The target is the bacillibactin transport regulator from Eubacteriales, possibly a single domain of it.

Target sequence: MQITPAYLSSLFKKCRDQNISNFITDVRIDAACQLLKNTALSLKIISTQVGYSNQYYFSACFKKKTGMTPSAYREQLS

Starting nanobody, numbered sequentially along the chain: QVQLVETGGGLVQPGGSLRLSCTASGFIFSLYGMTWYRQAPGKQRELVAVIRSDGSRTNYTDSVRGRFTISRDNTKNMVYLQMNSLKPEDTAVYYCNVIANNSWGQGTQVTVSS

Here is the predicted structure of the unmutated complex.
């Protein structure tokens, strides 16, 4: 299945839900950053531990909130 | 295993106050945000409050904003919910949780009744 612009737009909208839902997303991404910094866990394991069942969705949310992919974030720290 | 123990619930009159406590273990508490949820009879569990891992930021559902205060003590692995100006619609079982965890403690009953 090809990833369409509409599907990607839907993922970004879900990452930006307002009020308390958006704050929960911020808190999840903060935990992901700590795990990327402090462990060697795979991106799949990290995404599950911070509450995402879809790794593409996790990566989209992470990039939206931090400006870079989870793997780029980890590489920048090493 | 994540373990969550909620205490501090009880029966209180409208306009009263309660302070809930949650003891958390089985994970590195200081790395994760914490939440309070509540579930009234016949309703779905709803998010009430969220606090960032370092305690620096909080957020609340609109129905409790200005009345409830979430706080945490990372040296004691505790999270708290100060509930002021309680209303009958606040009657529920209250649960704490860590972000992304799908297991729940027994909760603590809060009943607001005249």
């Amino acid at each position: 299945m090809q990833i369409t612009p509409a599907y990607l737009s839907s993922l970004f909208k879900k990452c930006r839900d307002q009020n308390i839902s958006n704050f929960i997303t911020d808190v999840r991404i903060d935990a992901a950053c700590q795990l990327l910094k402090n462990t060697a866990l795979s991106l799949k394991i990290i995404s599950t531990q911070v509450g995402y069942s879809n790794q593409y969705y996790f990566s989209a949310c992470f990039k939206k909130k931090t400006g870079m992919t989870p793997s780029a974030y980890r590489e920048q720290l090493s | 295993q994540v373990q969550l123990v909620e205490t501090g619930g009880g029966l209180v009159q409208p306009g009263g106050s309660l302070r809930l406590s949650c003891t958390a273990s089985g994970f590195i508490f200081s790395l994760y945000g914490m939440t309070w949820y509540r579930q009234a009879p016949g309703k779905q569990r709803e998010l009430v409050a969220v606090i960032r891992s370092d305690g620096s930021r909080t957020n609340y559902t609109d129905s409790v904003r200005g009345r409830f205060t979430i706080s945490r003590d990372n040296t004691k692995n505790m999270v708290y919910l100060q509930m002021n100006s309680l209303k009958p619609e606040d009657t529920a079982v209250y649960y704490c949780n860590v972000i992304a965890n799908n297991s729940w403690g027994q909760g603590t009953q809060v009943t607001v009744s005249s």

Every structure and change in binding described here is computed rather than measured.

## Position 51

Problem: What does I51L do in the binder's CDR2?

Solution: Predicted binding is weaker. Ile51 has no consistent contact with the target, and the leucine variant cannot be placed reliably, so the contacts leave the loss unexplained.

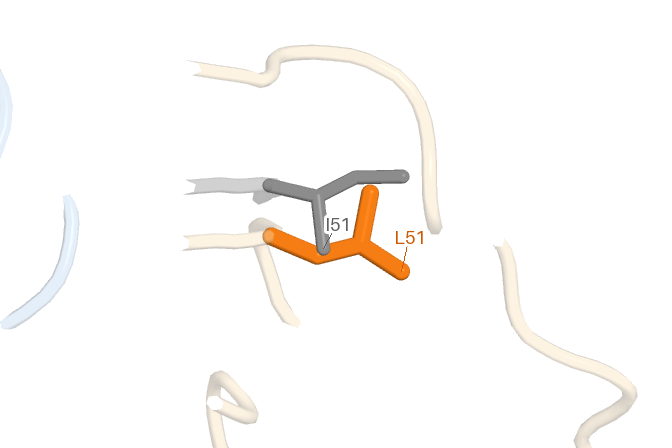
I51L, with the old side chain gray and the new one orange; target residues, blue in other close-ups, are too distant to appear. In every panel, a dashed line is a polar contact in that particular model; the text goes by what most predictions agree on, which may be fewer bonds.

## Position 100

Problem: How does A100G in CDR3 compare?

Solution: Predicted binding is about the same. The binder's Ala100 rests against the target's Val50. The variant's pose is uncertain, but the methyl group seems dispensable.

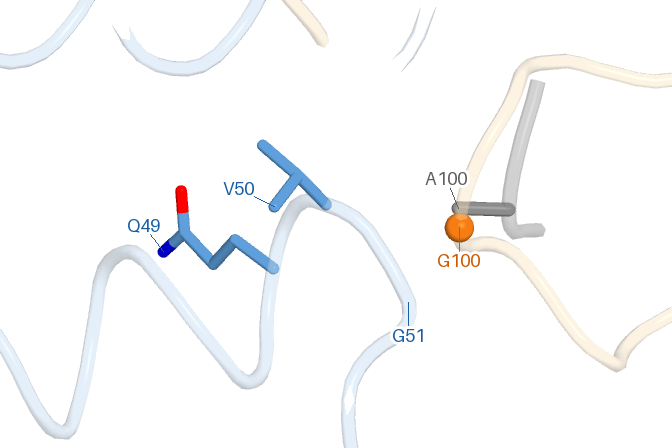
A100G beside target Gln49, Val50 and Gly51.

## Position 52

Problem: What follows from R52S in CDR2?

Solution: Predicted binding weakens. The binder's Arg52 forms a salt bridge with target Asp30. Serine is short and neutral, which may cost this design a useful contact, though no dependable pose confirms it.

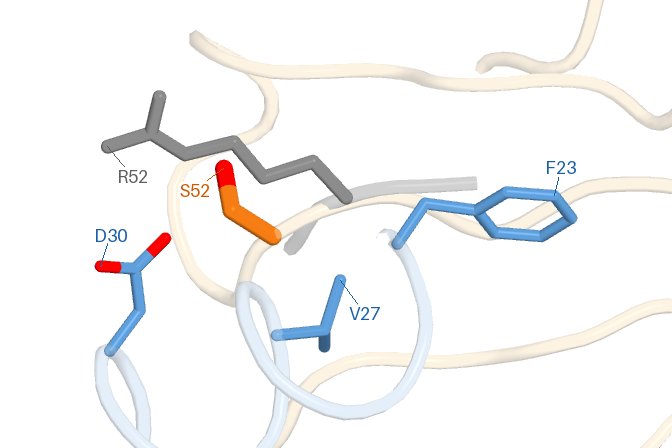
R52S with target Phe23, Val27 and Asp30.

## Position 57

Problem: How does R57I in CDR2 fare?

Solution: It gives weaker predicted binding. The binder's Arg57 lies against target Phe23, while the isoleucine variant has no clear pose. Arginine's long, flexible chain may fit the ring better than a branched one.

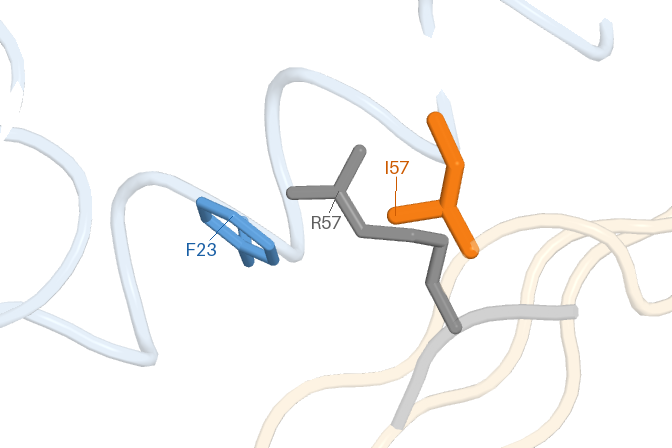
R57I next to target Phe23.

## Positions 32, 58 and 100

Problem: What does Y32G/T58G/A100S do across the three CDRs?

Solution: The combination is predicted to bind more weakly. Binder residues Tyr32 and Ala100 contact target Ala31 and Val50 respectively, and Thr58 grazes target Phe23. Losing the tyrosine ring or loosening the loops could matter, but the pose is unresolved and no substitution is isolated.

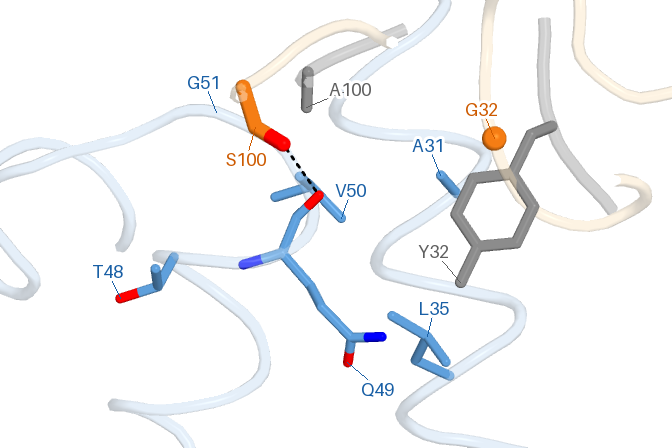
Y32G and A100S with target Ala31, Leu35 and Thr48 through Gly51.

## Glutamine at 52

Problem: What happens with R52Q?

Solution: Predicted binding holds level. The binder's Gln52 packs against target Asp30 in place of the salt bridge, suggesting that the positive charge is not essential.

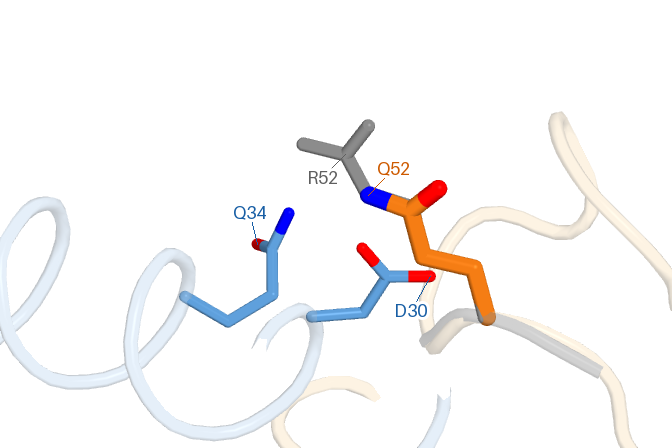
R52Q near target Asp30 and Gln34, with the old binder laid onto the new pose.

## Position 31

Problem: What is the effect of L31W in CDR1?

Solution: Predicted binding is much stronger, and this variant becomes the running best. The binder's Leu31 contacts target Gln34, whereas Trp31 spreads across Gln34, Leu35, Asn38 and Thr39. The broad indole ring probably covers a helix end that leucine leaves exposed. The binder's Arg57 also gains a salt bridge to target Asp26.

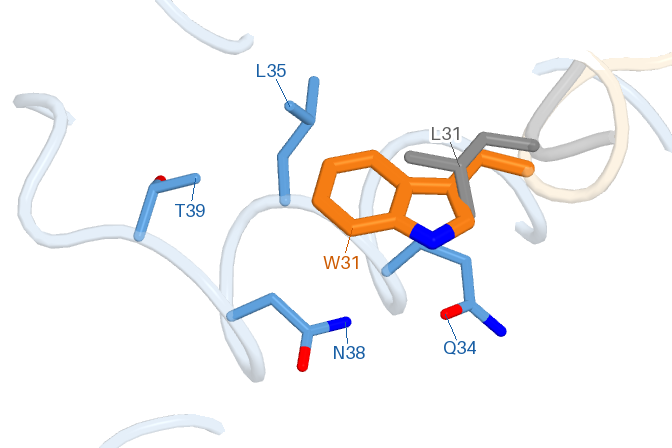
L31W with target Gln34, Leu35, Asn38 and Thr39.

## Positions 50, 51 and 57

Problem: Where does V50W/I51M/R57V take CDR2?

Solution: Predicted binding falls sharply. In the running best, the binder's Val50 sits against target Phe23 and Ile24, Ile51 brushes Phe23, and Arg57 engages Phe23 and Asp26. Tryptophan may crowd the helix, and valine cannot form a salt bridge, but these effects are inseparable and the pose is uncertain.

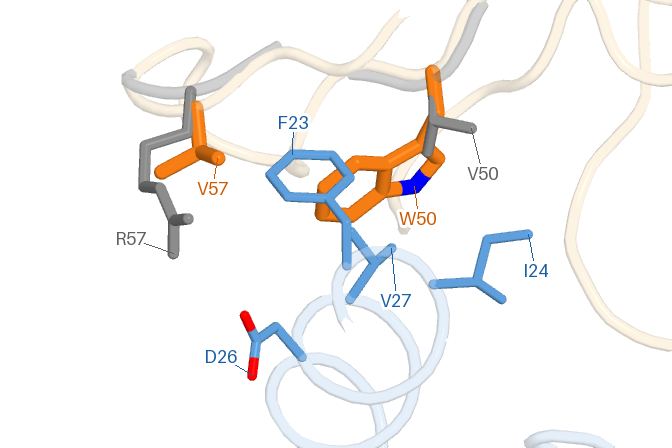
V50W and R57V laid onto the earlier pose, with target Phe23, Ile24, Asp26 and Val27.

## Position 99

Problem: What comes of I99K in CDR3?

Solution: Much weaker binding is predicted. The binder's Ile99 packs against target Val27 and Arg28. No reliable pose emerges for lysine, whose positive charge probably sits poorly between a hydrophobic side chain and an arginine.

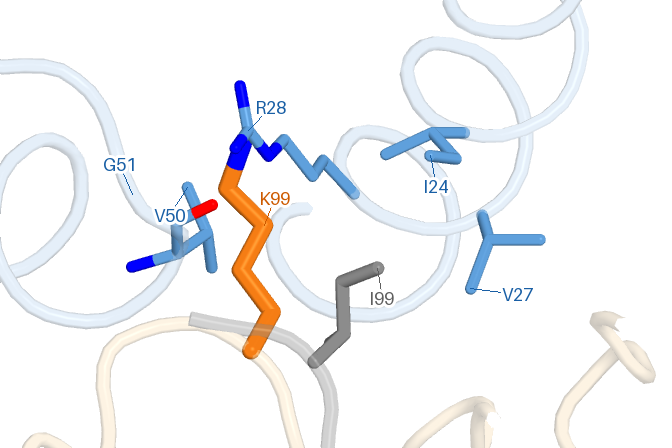
I99K laid onto the earlier pose, with target Ile24, Val27, Arg28, Val50 and Gly51.

## Position 28

Problem: Does I28T in CDR1 change anything?

Solution: Predicted binding is essentially unchanged. Neither side chain makes lasting contact with the target, and the running best keeps Ile28.

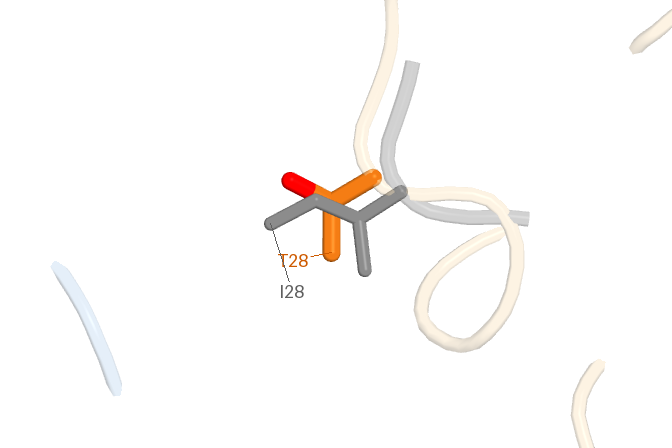
I28T, with no target residue near enough to draw.

## Positions 31, 51 and 59

Problem: How does W31N/I51V/N59E perform in CDR1 and CDR2?

Solution: Predicted binding is far weaker, with no trustworthy pose. The binder gives up Trp31's broad contact from target Gln34 to Thr39, and changes Ile51 and Asn59, both near target Phe23. The missing indole is a plausible cause, but a new charge beside Phe23 could also contribute.

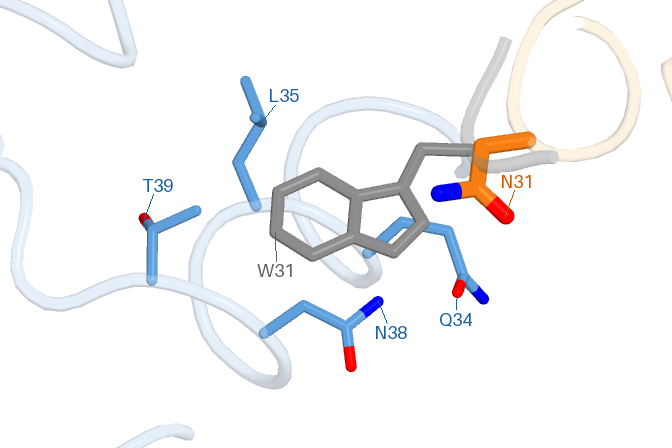
W31N with target Gln34, Leu35, Asn38 and Thr39.

## Position 33

Problem: What does G33L in CDR1 bring?

Solution: It brings a large drop in predicted binding. The binder's Gly33 just reaches target Val27. There may be too little room for leucine, although the variant's placement is uncertain.

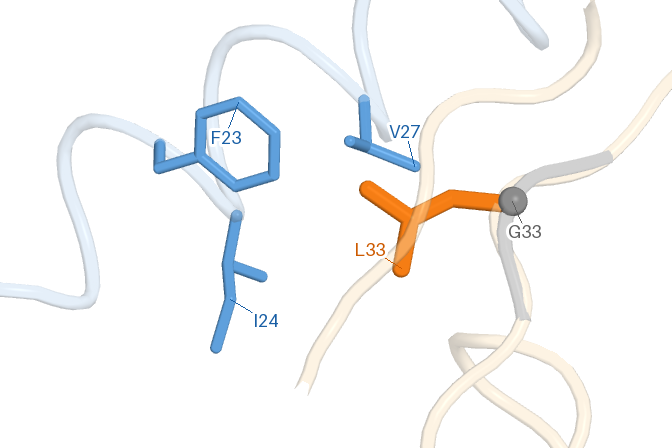
G33L laid onto the earlier pose, with target Phe23, Ile24 and Val27.

## Position 59

Problem: How does N59M in CDR2 compare?

Solution: Predicted binding is stronger, so Met59 joins Trp31 in the running best. Asn59 packs against target Phe23, while methionine also reaches Asn19 and Ile20. A flexible, nonpolar chain likely suits this largely hydrophobic patch. The gain comes despite the binder's Val50 losing contact with target Ile24.

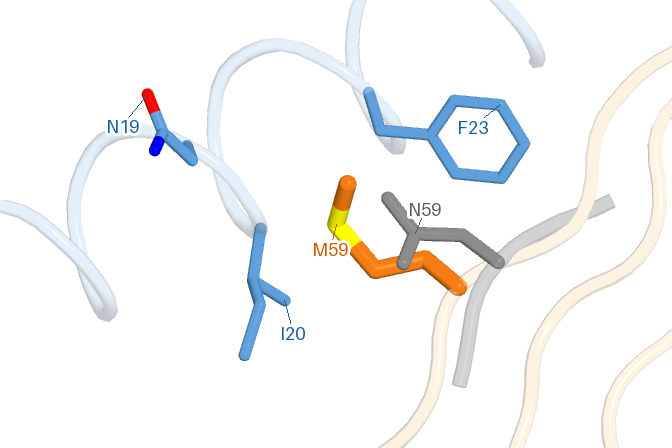
N59M with target Asn19, Ile20 and Phe23.

## Positions 33, 57 and 59

Problem: What results from G33P/R57G/M59N?

Solution: Predicted binding weakens greatly. The binder's Gly57 loses the salt bridge to target Asp26 and only skims Phe23. Asn59 keeps Phe23 and hydrogen-bonds to target Asn19 but gives up Ile20, while Pro33 presses on target Val27.

Elsewhere, the binder's Asp62 loses its salt bridge to target Arg16. Binder residues Leu47, Val50 and Arg52 gain contacts with target Ile24, Val27 and Asp26 respectively, apparently without compensating. No single substitution can be blamed.

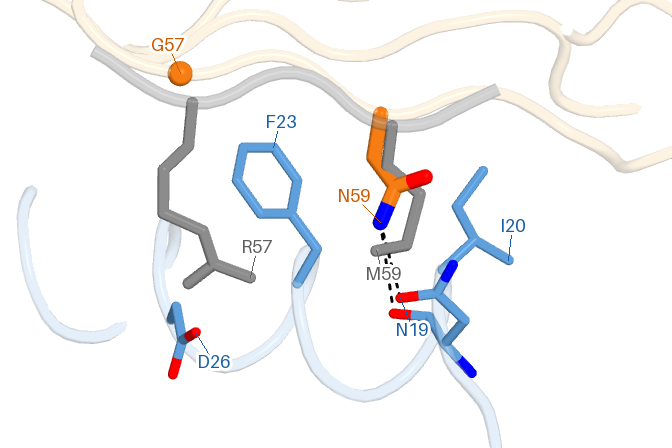
R57G and M59N with target Asn19, Ile20, Phe23 and Asp26.

## Positions 52, 58 and 100

Problem: What does R52S/T58F/A100G do?

Solution: Predicted binding strengthens, and all three substitutions enter the running best. The binder's Ser52 trades the salt bridge with target Asp30 for glancing contact with Phe23 and Val27. Phe58, like threonine, only brushes Phe23. Gly100 lies lightly along target Thr48 through Gly51, and the binder's Val50 regains target Ile24.

The loops may settle closer, but these contacts do not clearly explain the gain. R52S alone weakened predicted binding in the starting design, so its effect may depend on the surrounding sequence.

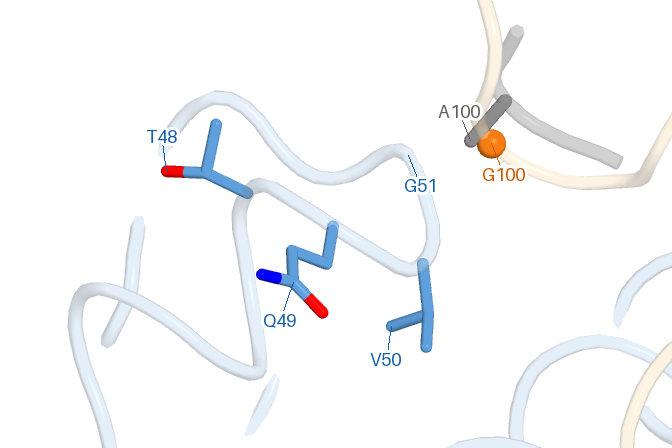
A100G along target Thr48, Gln49, Val50 and Gly51.

## Positions 51, 52 and 58

Problem: How does I51L/S52D/F58R fare in CDR2?

Solution: Predicted binding stays about level, and the running best stands. The binder's Asp52 packs against target Phe23, while Leu51 and Arg58 graze it as their predecessors do. Binder Met59 loses target Asn19. These positions may be tolerant here, or their effects may cancel.

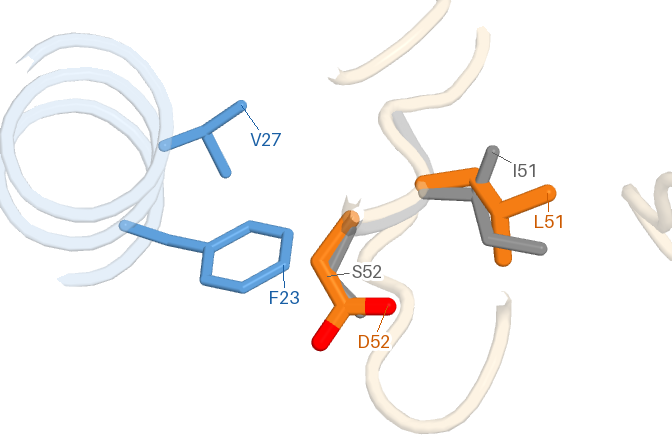
I51L and S52D with target Phe23 and Val27.

## Valine at 99

Problem: What is the effect of I99V?

Solution: There is little change in predicted binding, and Ile99 stays. Valine, also branched and nonpolar, preserves the packing against target Val27 and Arg28. The binder's framework Arg65 gains contact with target Arg16, without evident benefit.

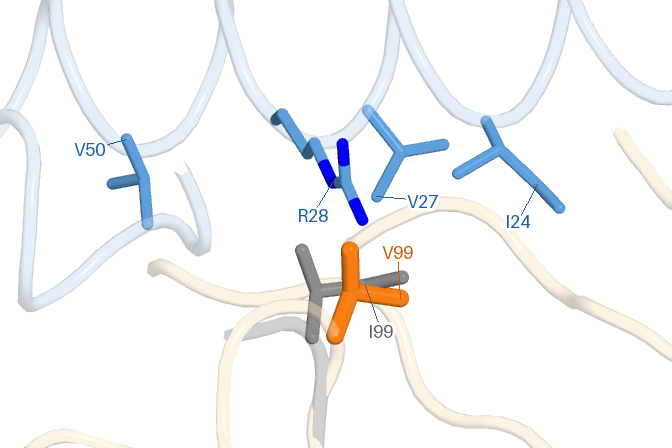
I99V with target Ile24, Val27, Arg28 and Val50.

## What the predictions favor

The best design overall carries L31W/R52S/T58F/N59M/A100G. It has a confidently modelled interface and much stronger predicted binding than the start.

Final sequence: QVQLVETGGGLVQPGGSLRLSCTASGFIFSWYGMTWYRQAPGKQRELVAVISSDGSRFMYTDSVRGRFTISRDNTKNMVYLQMNSLKPEDTAVYYCNVIGNNSWGQGTQVTVSS

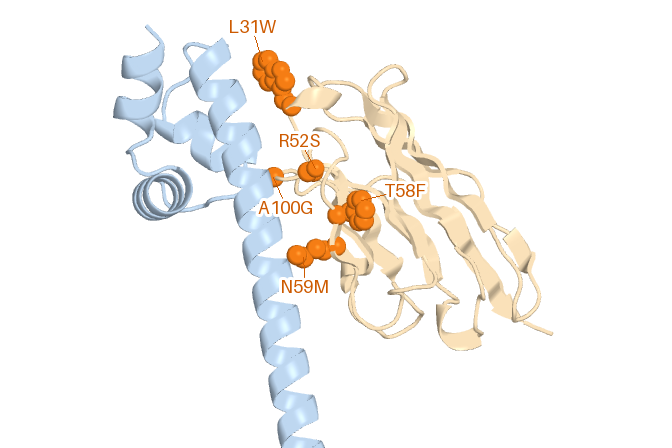
The final complex, with the target pale blue, the binder pale orange and the substituted side chains as orange spheres.

The predictions favor broad packing along the target's helical surface. The clearest preferences are a large aromatic ring at binder position 31, covering target Gln34, Leu35, Asn38 and Thr39, and methionine at 59, against target Asn19, Ile20 and Phe23. Between these patches, the binder's Tyr32 meets target Ala31, its Val50 meets target Phe23 and Ile24, and a branched nonpolar residue at 99 covers target Val27 and Arg28.

Long, positive Arg57 suits the target's Phe23 and Asp26. The binder's Asp62 pairs with target Arg16, though its Arg65 brings a like charge close by. A salt bridge to target Asp30 appears optional, and glycine serves at binder position 100.

In the binder, the predictions argue against leucine in place of Gly33, lysine at 99 and isoleucine at 57. Shrinking Trp31 or Tyr32 and enlarging Val50 also look risky, though those changes appear only in combinations.